Target, a DUF3168 domain-containing protein from Actinomycetes (possibly a single domain of it): MRAHMEAVKALLAPLGRDVWFIDVPEGRPIAYPYIILWSSTGRMISETLCGTQSDLDDLLGVTCVGVSPEAVWSVSSLVRAALIDKHPQVDGRYVAELRLYDSQNVQADGDVTLPNSNRHPYFGVDLYSLRSTPA

Starting binder, a 113-residue nanobody: QVQLQESGGGLVQPGGSLRLSCAASGTSYGFILMGWYRQAPGKERELVASITNSGRTRYAESVEGRFTISRDNVKNTLYLQMNSLKPEDTAMYYCRDEYYGSWGQGTQVTVSS

The two are predicted to dock like this:
């Protein structure tokens, strides 16, 4: 499964934004907006899925984080254009085109404040169908 | 820190019903994707059902049509309605927040005559 996440990150590379595979460390990334990739088995792809030649039918999570709702809408629009109907390239696998499965509305992150401000960063989440079979 | 607490397990006869609950707290991300998992003795933990924040659901083949996952986003509570229970459903049932990968402590479901 790690290879699938790397392939998705490769599709996002032209956007020029930070893309993380794991929980954001204490102290958030400095560069807004940024993107977090995660799977339905957690923020990391399950080793069971990565360690087998079995079919994959899972949900890919994409979280966009920005300083305003407008920044989140803008970057999530670019992410959707980069991912929808695209085939992540994974050696030895047929990966179906990514399809948007579900979306969550943009929300303020009430646990975090922006530097020198009472304001909160915002985030939005898209879930994509991720289907893959051995070639 | 995400805190998950399951409840509602117990002993039930084949064909019976139980409803599991999972109280969730500790994040502002709203528990975007949540799941129920189960683990029988000597077996791997398996996904039973998942539900998104907007209410879209997915089920394991072995439980489809018998189990219903639901959630209350106001209370941050996840539910699993289990109907037509079989001895094969005997397991420890766990609630999971898929975003952070956090697990509850589990609640035992035992189906026997």
């Amino acid at each position: 499964m790690r290879a699938h996440m790397e392939a998705v990150k490769a599709l996002l590379a032209p956007l020029g934004r930070d893309v993380w595979f794991i929980d954001v460390p204490e102290g958030r990334p400095i560069a807004y907006p940024y993107i977090i990739l995660w799977s339905s088995t957690g923020r990391m792809i399950s080793e069971t899925l990565c360690g087998t030649q079995s079919d994959l039918d899972d949900l890919l999570g994409v979280t966009c984080v920005g300083v305003s709702p407008e920044a989140v809408w803008s970057v999530s629009s670019l992410v959707r254009a980069a991912l929808i109907d695209k085939h992540p390239q994974v050696d030895g696998r047929y990966v179906a085109e990514l399809r948007l499965y579900d979306s969550q509305n943009v929300q303020a992150d009430g646990d975090v404040t922006l530097p020198n401000s009472n304001r909160h960063p915002y985030f939005g989440v898209d879930l994509y169908s991720l289907r893959s079979t051995p070639a | 820190q995400v805190q998950l607490q399951e409840s509602g397990g117990g002993l039930v006869q084949p064909g019976g019903s139980l409803r599991l609950s999972c109280a969730a707290s500790g994040t502002s991300y709203g528990f975007i994707l949540m799941g129920w998992y189960r683990q029988a003795p000597g077996k791997e933990r398996e996904l039973v059902a998942s539900i998104t924040n907007s209410g879209r659901t997915r089920y394991a083949e072995s439980v489809e049509g018998r189990f219903t996952i639901s959630r209350d986003n106001v209370k941050n509570t996840l539910y699993l309605q289990m109907n037509s229970l079989k001895p094969e459903d005997t397991a420890m049932y766990y609630c999971r927040d898929e975003y952070y990968g956090s697990w509850g402590q589990g609640t035992q479901v035992t189906v026997s005559s």

The site lay across target strands bearing W38, L59, Y101, F123, V125 and L127, among polar residues that included D57, T63, D102 and Q104. A target loop added the acidic D109 and D111. Residues are numbered sequentially along each chain, not by an antibody scheme. All structures and binding outcomes described here were computed, and none was measured.

Round 1 introduced R58L, which left the incumbent, then the starting design, as the better predicted binder. In CDR2, R58 had formed a salt bridge and a hydrogen bond with target D57 while lying against target D58, L59 and Y101. Leucine kept only the contact with L59, suggesting that a short hydrocarbon could not replace arginine's reach and charge.

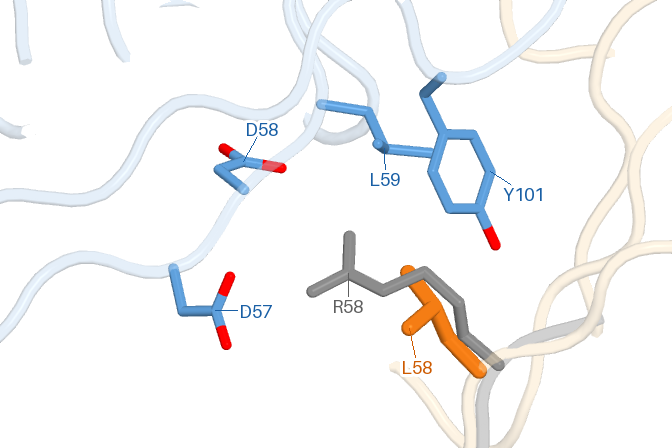
R58L beside target D57, D58, L59 and Y101, with the old side chain in gray, the new one in orange and target residues in blue. The close-ups each come from a single predicted structure, whose polar contacts are dashed; the text counts only contacts that most of the models share.

In round 2, Y29R was predicted to stabilize the complex and was carried forward. The CDR1 tyrosine had hydrogen-bonded to target D109 and rested on target F123. Arginine retained the F123 contact, formed salt bridges with target D109 and D111, and bonded through its backbone to target Q107. Binder T27 and S28 also gained contacts with this acidic loop, which plausibly favored a positive charge.

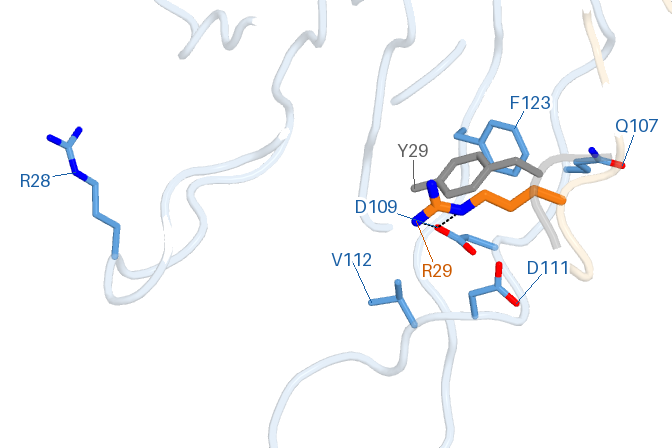
Y29R with target Q107, D109, D111 and F123.

The effect of R58P in round 3 was to reduce predicted binding, so the incumbent stayed. Proline only grazed target Y101, giving up the polar bonds to target D57 and the packing against target L59. As with leucine, loss of the long cationic side chain was the likely cause.

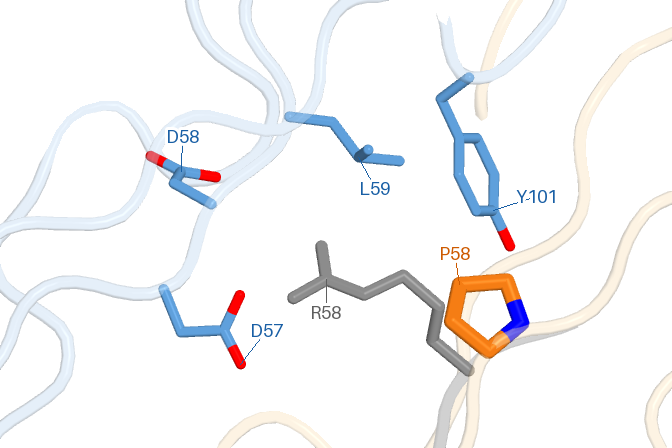
R58P with target D57, D58, L59 and Y101.

Round 4, T52W, gave a large loss of predicted affinity. The CDR2 threonine had sat against target Y101 and D102 and hydrogen-bonded to the latter. The variant could not be placed reliably on the target, so its contacts were unknown. Tryptophan may have been too bulky for a space suited to a small hydroxyl-bearing residue.

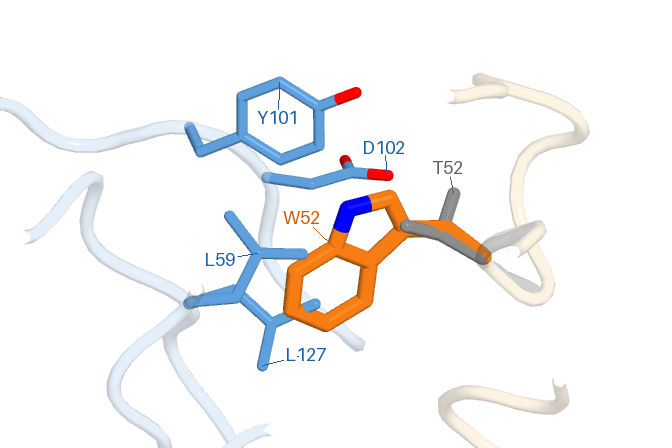
T52W, overlaid on the earlier design's pose, with target L59, Y101, D102 and L127.

With Y99E in round 5, the incumbent was outperformed as a predicted binder, and the mutation joined Y29R. The CDR3 tyrosine had leaned on target W38. Glutamate preserved that contact and added a hydrogen bond to target T63, whose hydroxyl is a natural partner for a carboxylate. That bond probably helped, although other contacts shifted too: binder I32 reached target L127, the binder R29 backbone bonded to target Q104, and binder R96 lost its bond to target T41.

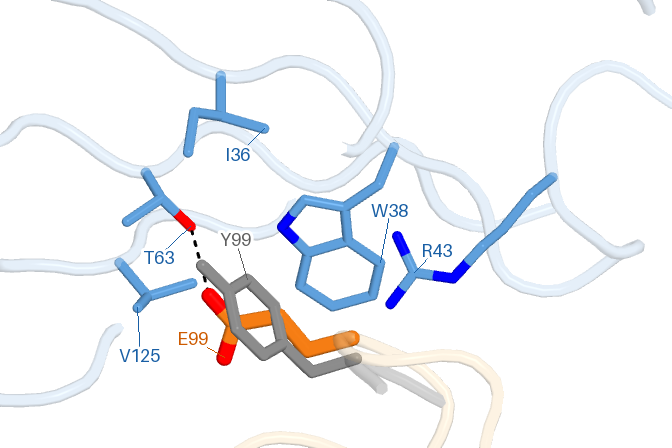
Y99E with target I36, W38, R43, T63 and V125.

In round 6, L33I greatly destabilized the modelled complex. The CDR1 leucine had spanned target W38 and L59, whereas isoleucine reached only W38, and the binder R29 backbone lost its bond to target Q104. A new bond from binder N53 to target Q104 did not compensate. Because the two side chains are isomers, branching nearer the backbone presumably spoiled the fit.

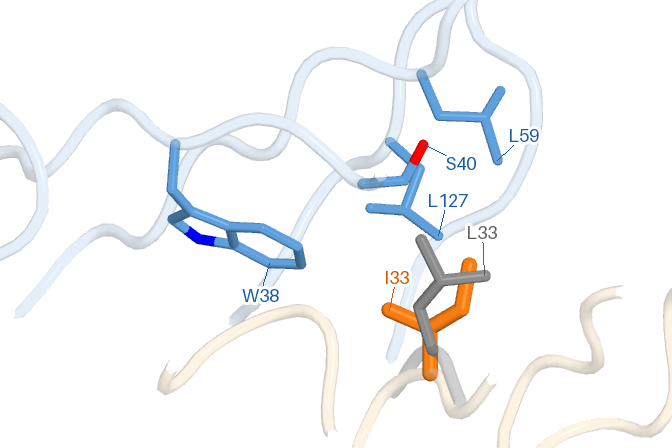
L33I with target W38, S40, L59 and L127.

Round 7 combined R29Y+I32V+Y100R, which did essentially nothing to predicted binding, and the incumbent was retained. Tyrosine at binder position 29 still lay against target D109 and F123 but lacked the salt bridge. In CDR1, V32 kept isoleucine's contacts with target W38, Q104, V125 and L127, while CDR3 position 100 made no lasting contact in either form. The contacts did not explain why reversing Y29R carried no net cost here.

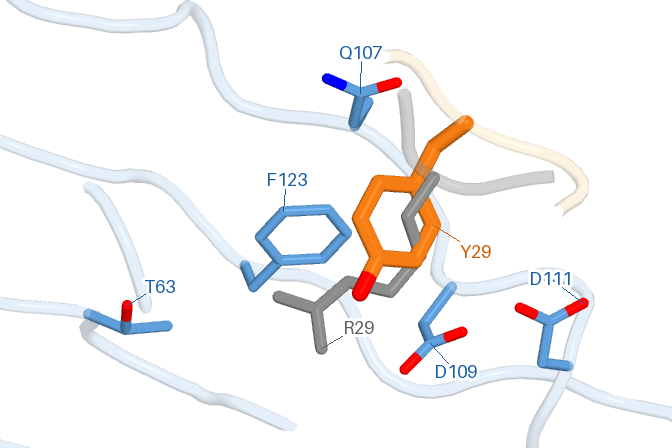
R29Y with target T63, Q107, D109, D111 and F123.

Round 8, L33F, produced a steep drop in predicted affinity. Phenylalanine kept leucine's contacts with target W38 and L59 and even added target L127, so lost contacts could not account for the result. Together with L33I, this suggested that the position required a particular shape as well as hydrophobicity.

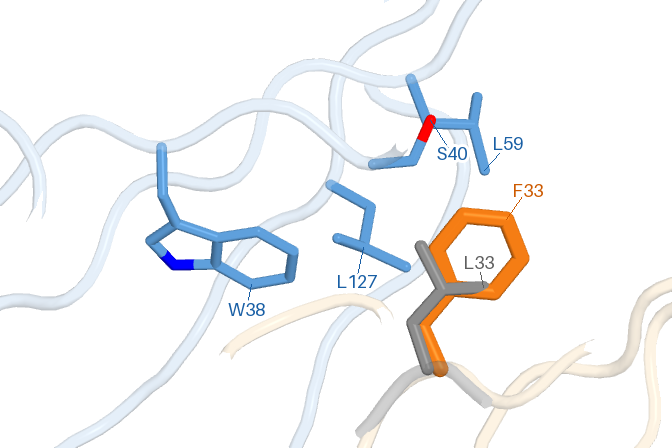
L33F with target W38, S40, L59 and L127.

After G30H+S54Y+E98I in round 9, the incumbent remained by far the better predicted binder. Previously, G30 in CDR1 had brushed target Q104, S54 in CDR2 had hydrogen-bonded to target D102, and E98 in CDR3 had rested against target S40. No dependable binding geometry emerged for the variant. Added bulk or lost polar groups could have been responsible, but no single mutation could be blamed.

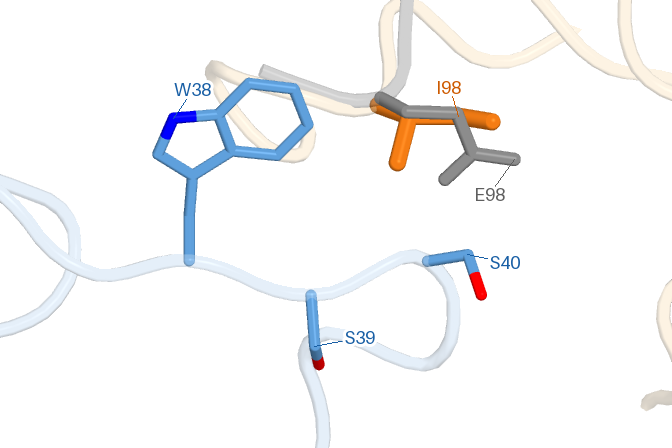
E98I with target W38, S39 and S40.

In round 10, G26Y was predicted to destabilize the complex. The CDR1 glycine had lightly touched target D111. Tyrosine found no stable partner, and binder S28 lost a hydrogen bond to target D111. The large ring may have disturbed how CDR1 met the acidic loop.

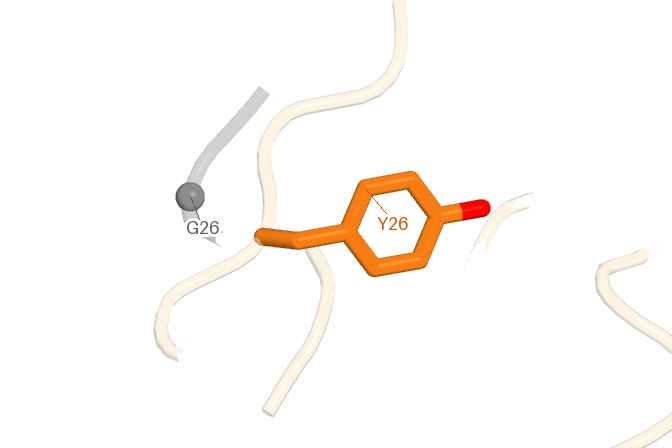
G26Y, with no target residue near enough to be drawn.

The G101R mutation of round 11 had essentially no effect on computed binding and was not kept. The CDR3 glycine had made no persistent contact, whereas arginine reached target I22 and hydrogen-bonded to the backbone of target S39. The cost of ordering a flexible side chain may have offset these additions.

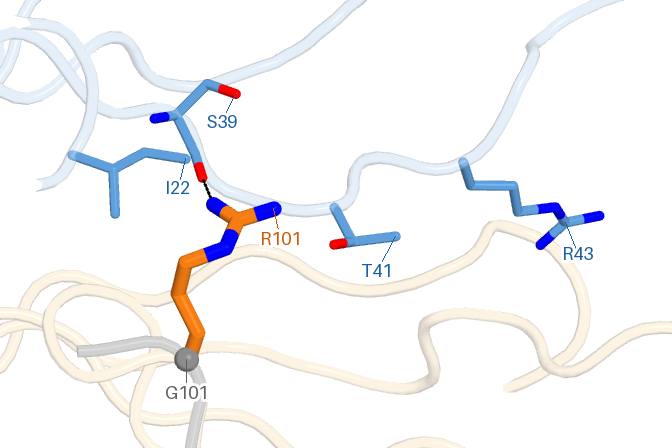
G101R with target I22, S39, T41 and R43.

Round 12, I32L+R58D+Y100K, brought a large loss of predicted affinity. Binder L32 touched the same residues as isoleucine had, and binder K100 only skimmed target I22. Aspartate at binder position 58 exchanged all of arginine's contacts for a salt bridge with target R43, and binder T52 lost its packing against target Y101. Charge reversal beside target D57 and D58 was a plausible cause, consistent with rounds 1 and 3, but it was not tested alone.

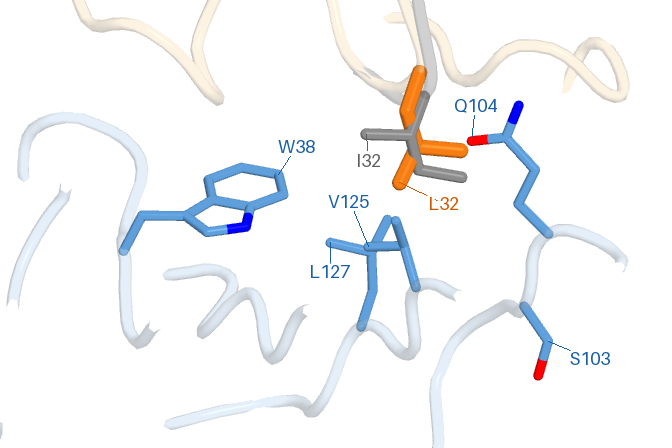
I32L with target W38, S103, Q104, V125 and L127.

With R29G in round 13, the incumbent was predicted to be much the better binder. Arginine had lain against target D109 and F123, with a salt bridge to the former and a backbone bond to target Q104. The glycine variant's position on the target was uncertain. Since tyrosine had been tolerated here, lost packing or greater loop flexibility probably mattered beyond the loss of charge.

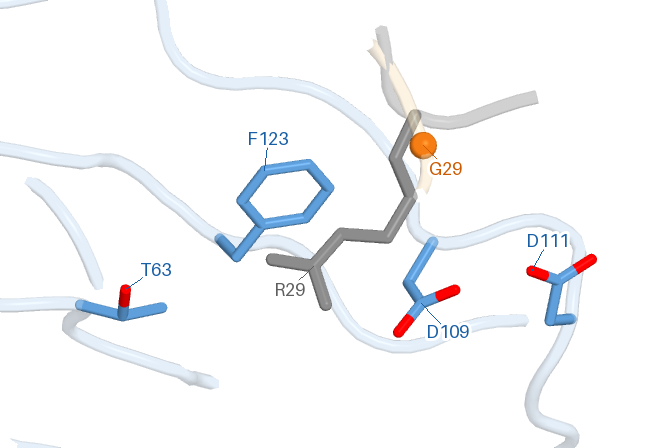
R29G with target T63, D109, D111 and F123.

In round 14, G26T+I32V+T57G left the predicted stability of the complex about unchanged, and the incumbent stood. Binder T26 lost glycine's slight contact with target D111, binder V32 retained only target V125, and CDR2 position 57 stayed marginally in touch with target Y101. Binder S28 gained packing against target D109 but lost a hydrogen bond to target D111, as in round 10. Loss of that bond alone was therefore unlikely to explain the G26Y result.

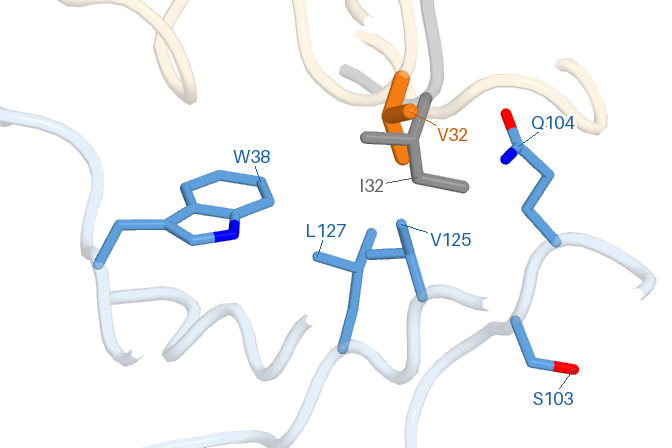
I32V with target W38, S103, Q104, V125 and L127.

Round 15 introduced S28T+Y59V+Y100T, which improved predicted binding and became the incumbent. In CDR1, T28 reproduced serine's hydrogen bonds to target G110 and D111. Neither CDR2 position 59 nor CDR3 position 100 engaged the target steadily before or after. The contacts thus left the gain unexplained, and it could not be assigned to any one mutation.

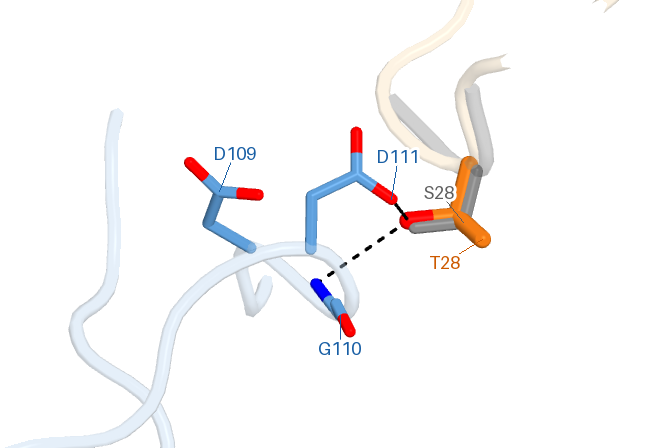
S28T with target D109, G110 and D111.

The best design overall carried S28T+Y29R+Y59V+Y99E+Y100T. It was predicted to bind far better than the starting nanobody, and its interface was modelled with confidence.

Final sequence: QVQLQESGGGLVQPGGSLRLSCAASGTTRGFILMGWYRQAPGKERELVASITNSGRTRVAESVEGRFTISRDNVKNTLYLQMNSLKPEDTAMYYCRDEETGSWGQGTQVTVSS

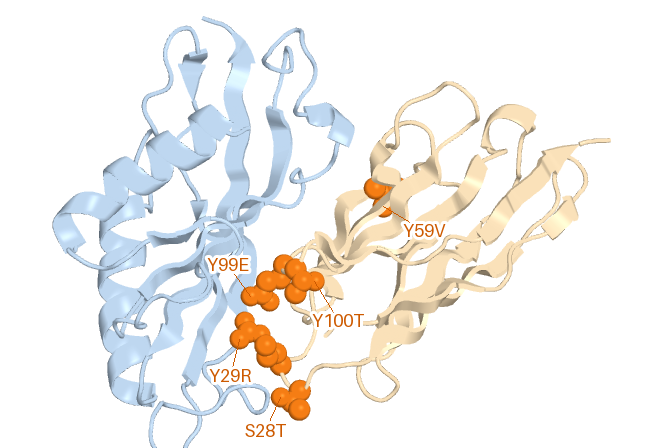
The whole final complex, with the target in pale blue, the binder in pale orange and side chains that differ from the start as orange spheres.

Taken together, the predictions favored a closely fitted hydrophobic center surrounded by matched polar groups. At the center, binder position 33 called for leucine against target W38 and L59. Binder I32 covered target W38, Q104, V125 and L127, with valine tolerated in combinations. At the target's acidic loop, binder T27 and T28 supplied hydrogen bonds, and position 29 needed a side chain large enough to reach target F123, preferably arginine, which also paired with target D109. In CDR2, the favored residues were the small, hydroxyl-bearing T52 and S54 at target D102, and R58 at target D57, with the unvaried binder R56 lying on target Y101. In CDR3, glutamate at position 99 was preferred to tyrosine beside target W38 and T63.

The predictions argued against replacing binder R58, reshaping binder L33 even conservatively, removing the side chain at position 29, or placing large aromatic rings at positions 26 and 52. Additional contacts alone, as with L33F and G101R, did not ensure better predicted binding.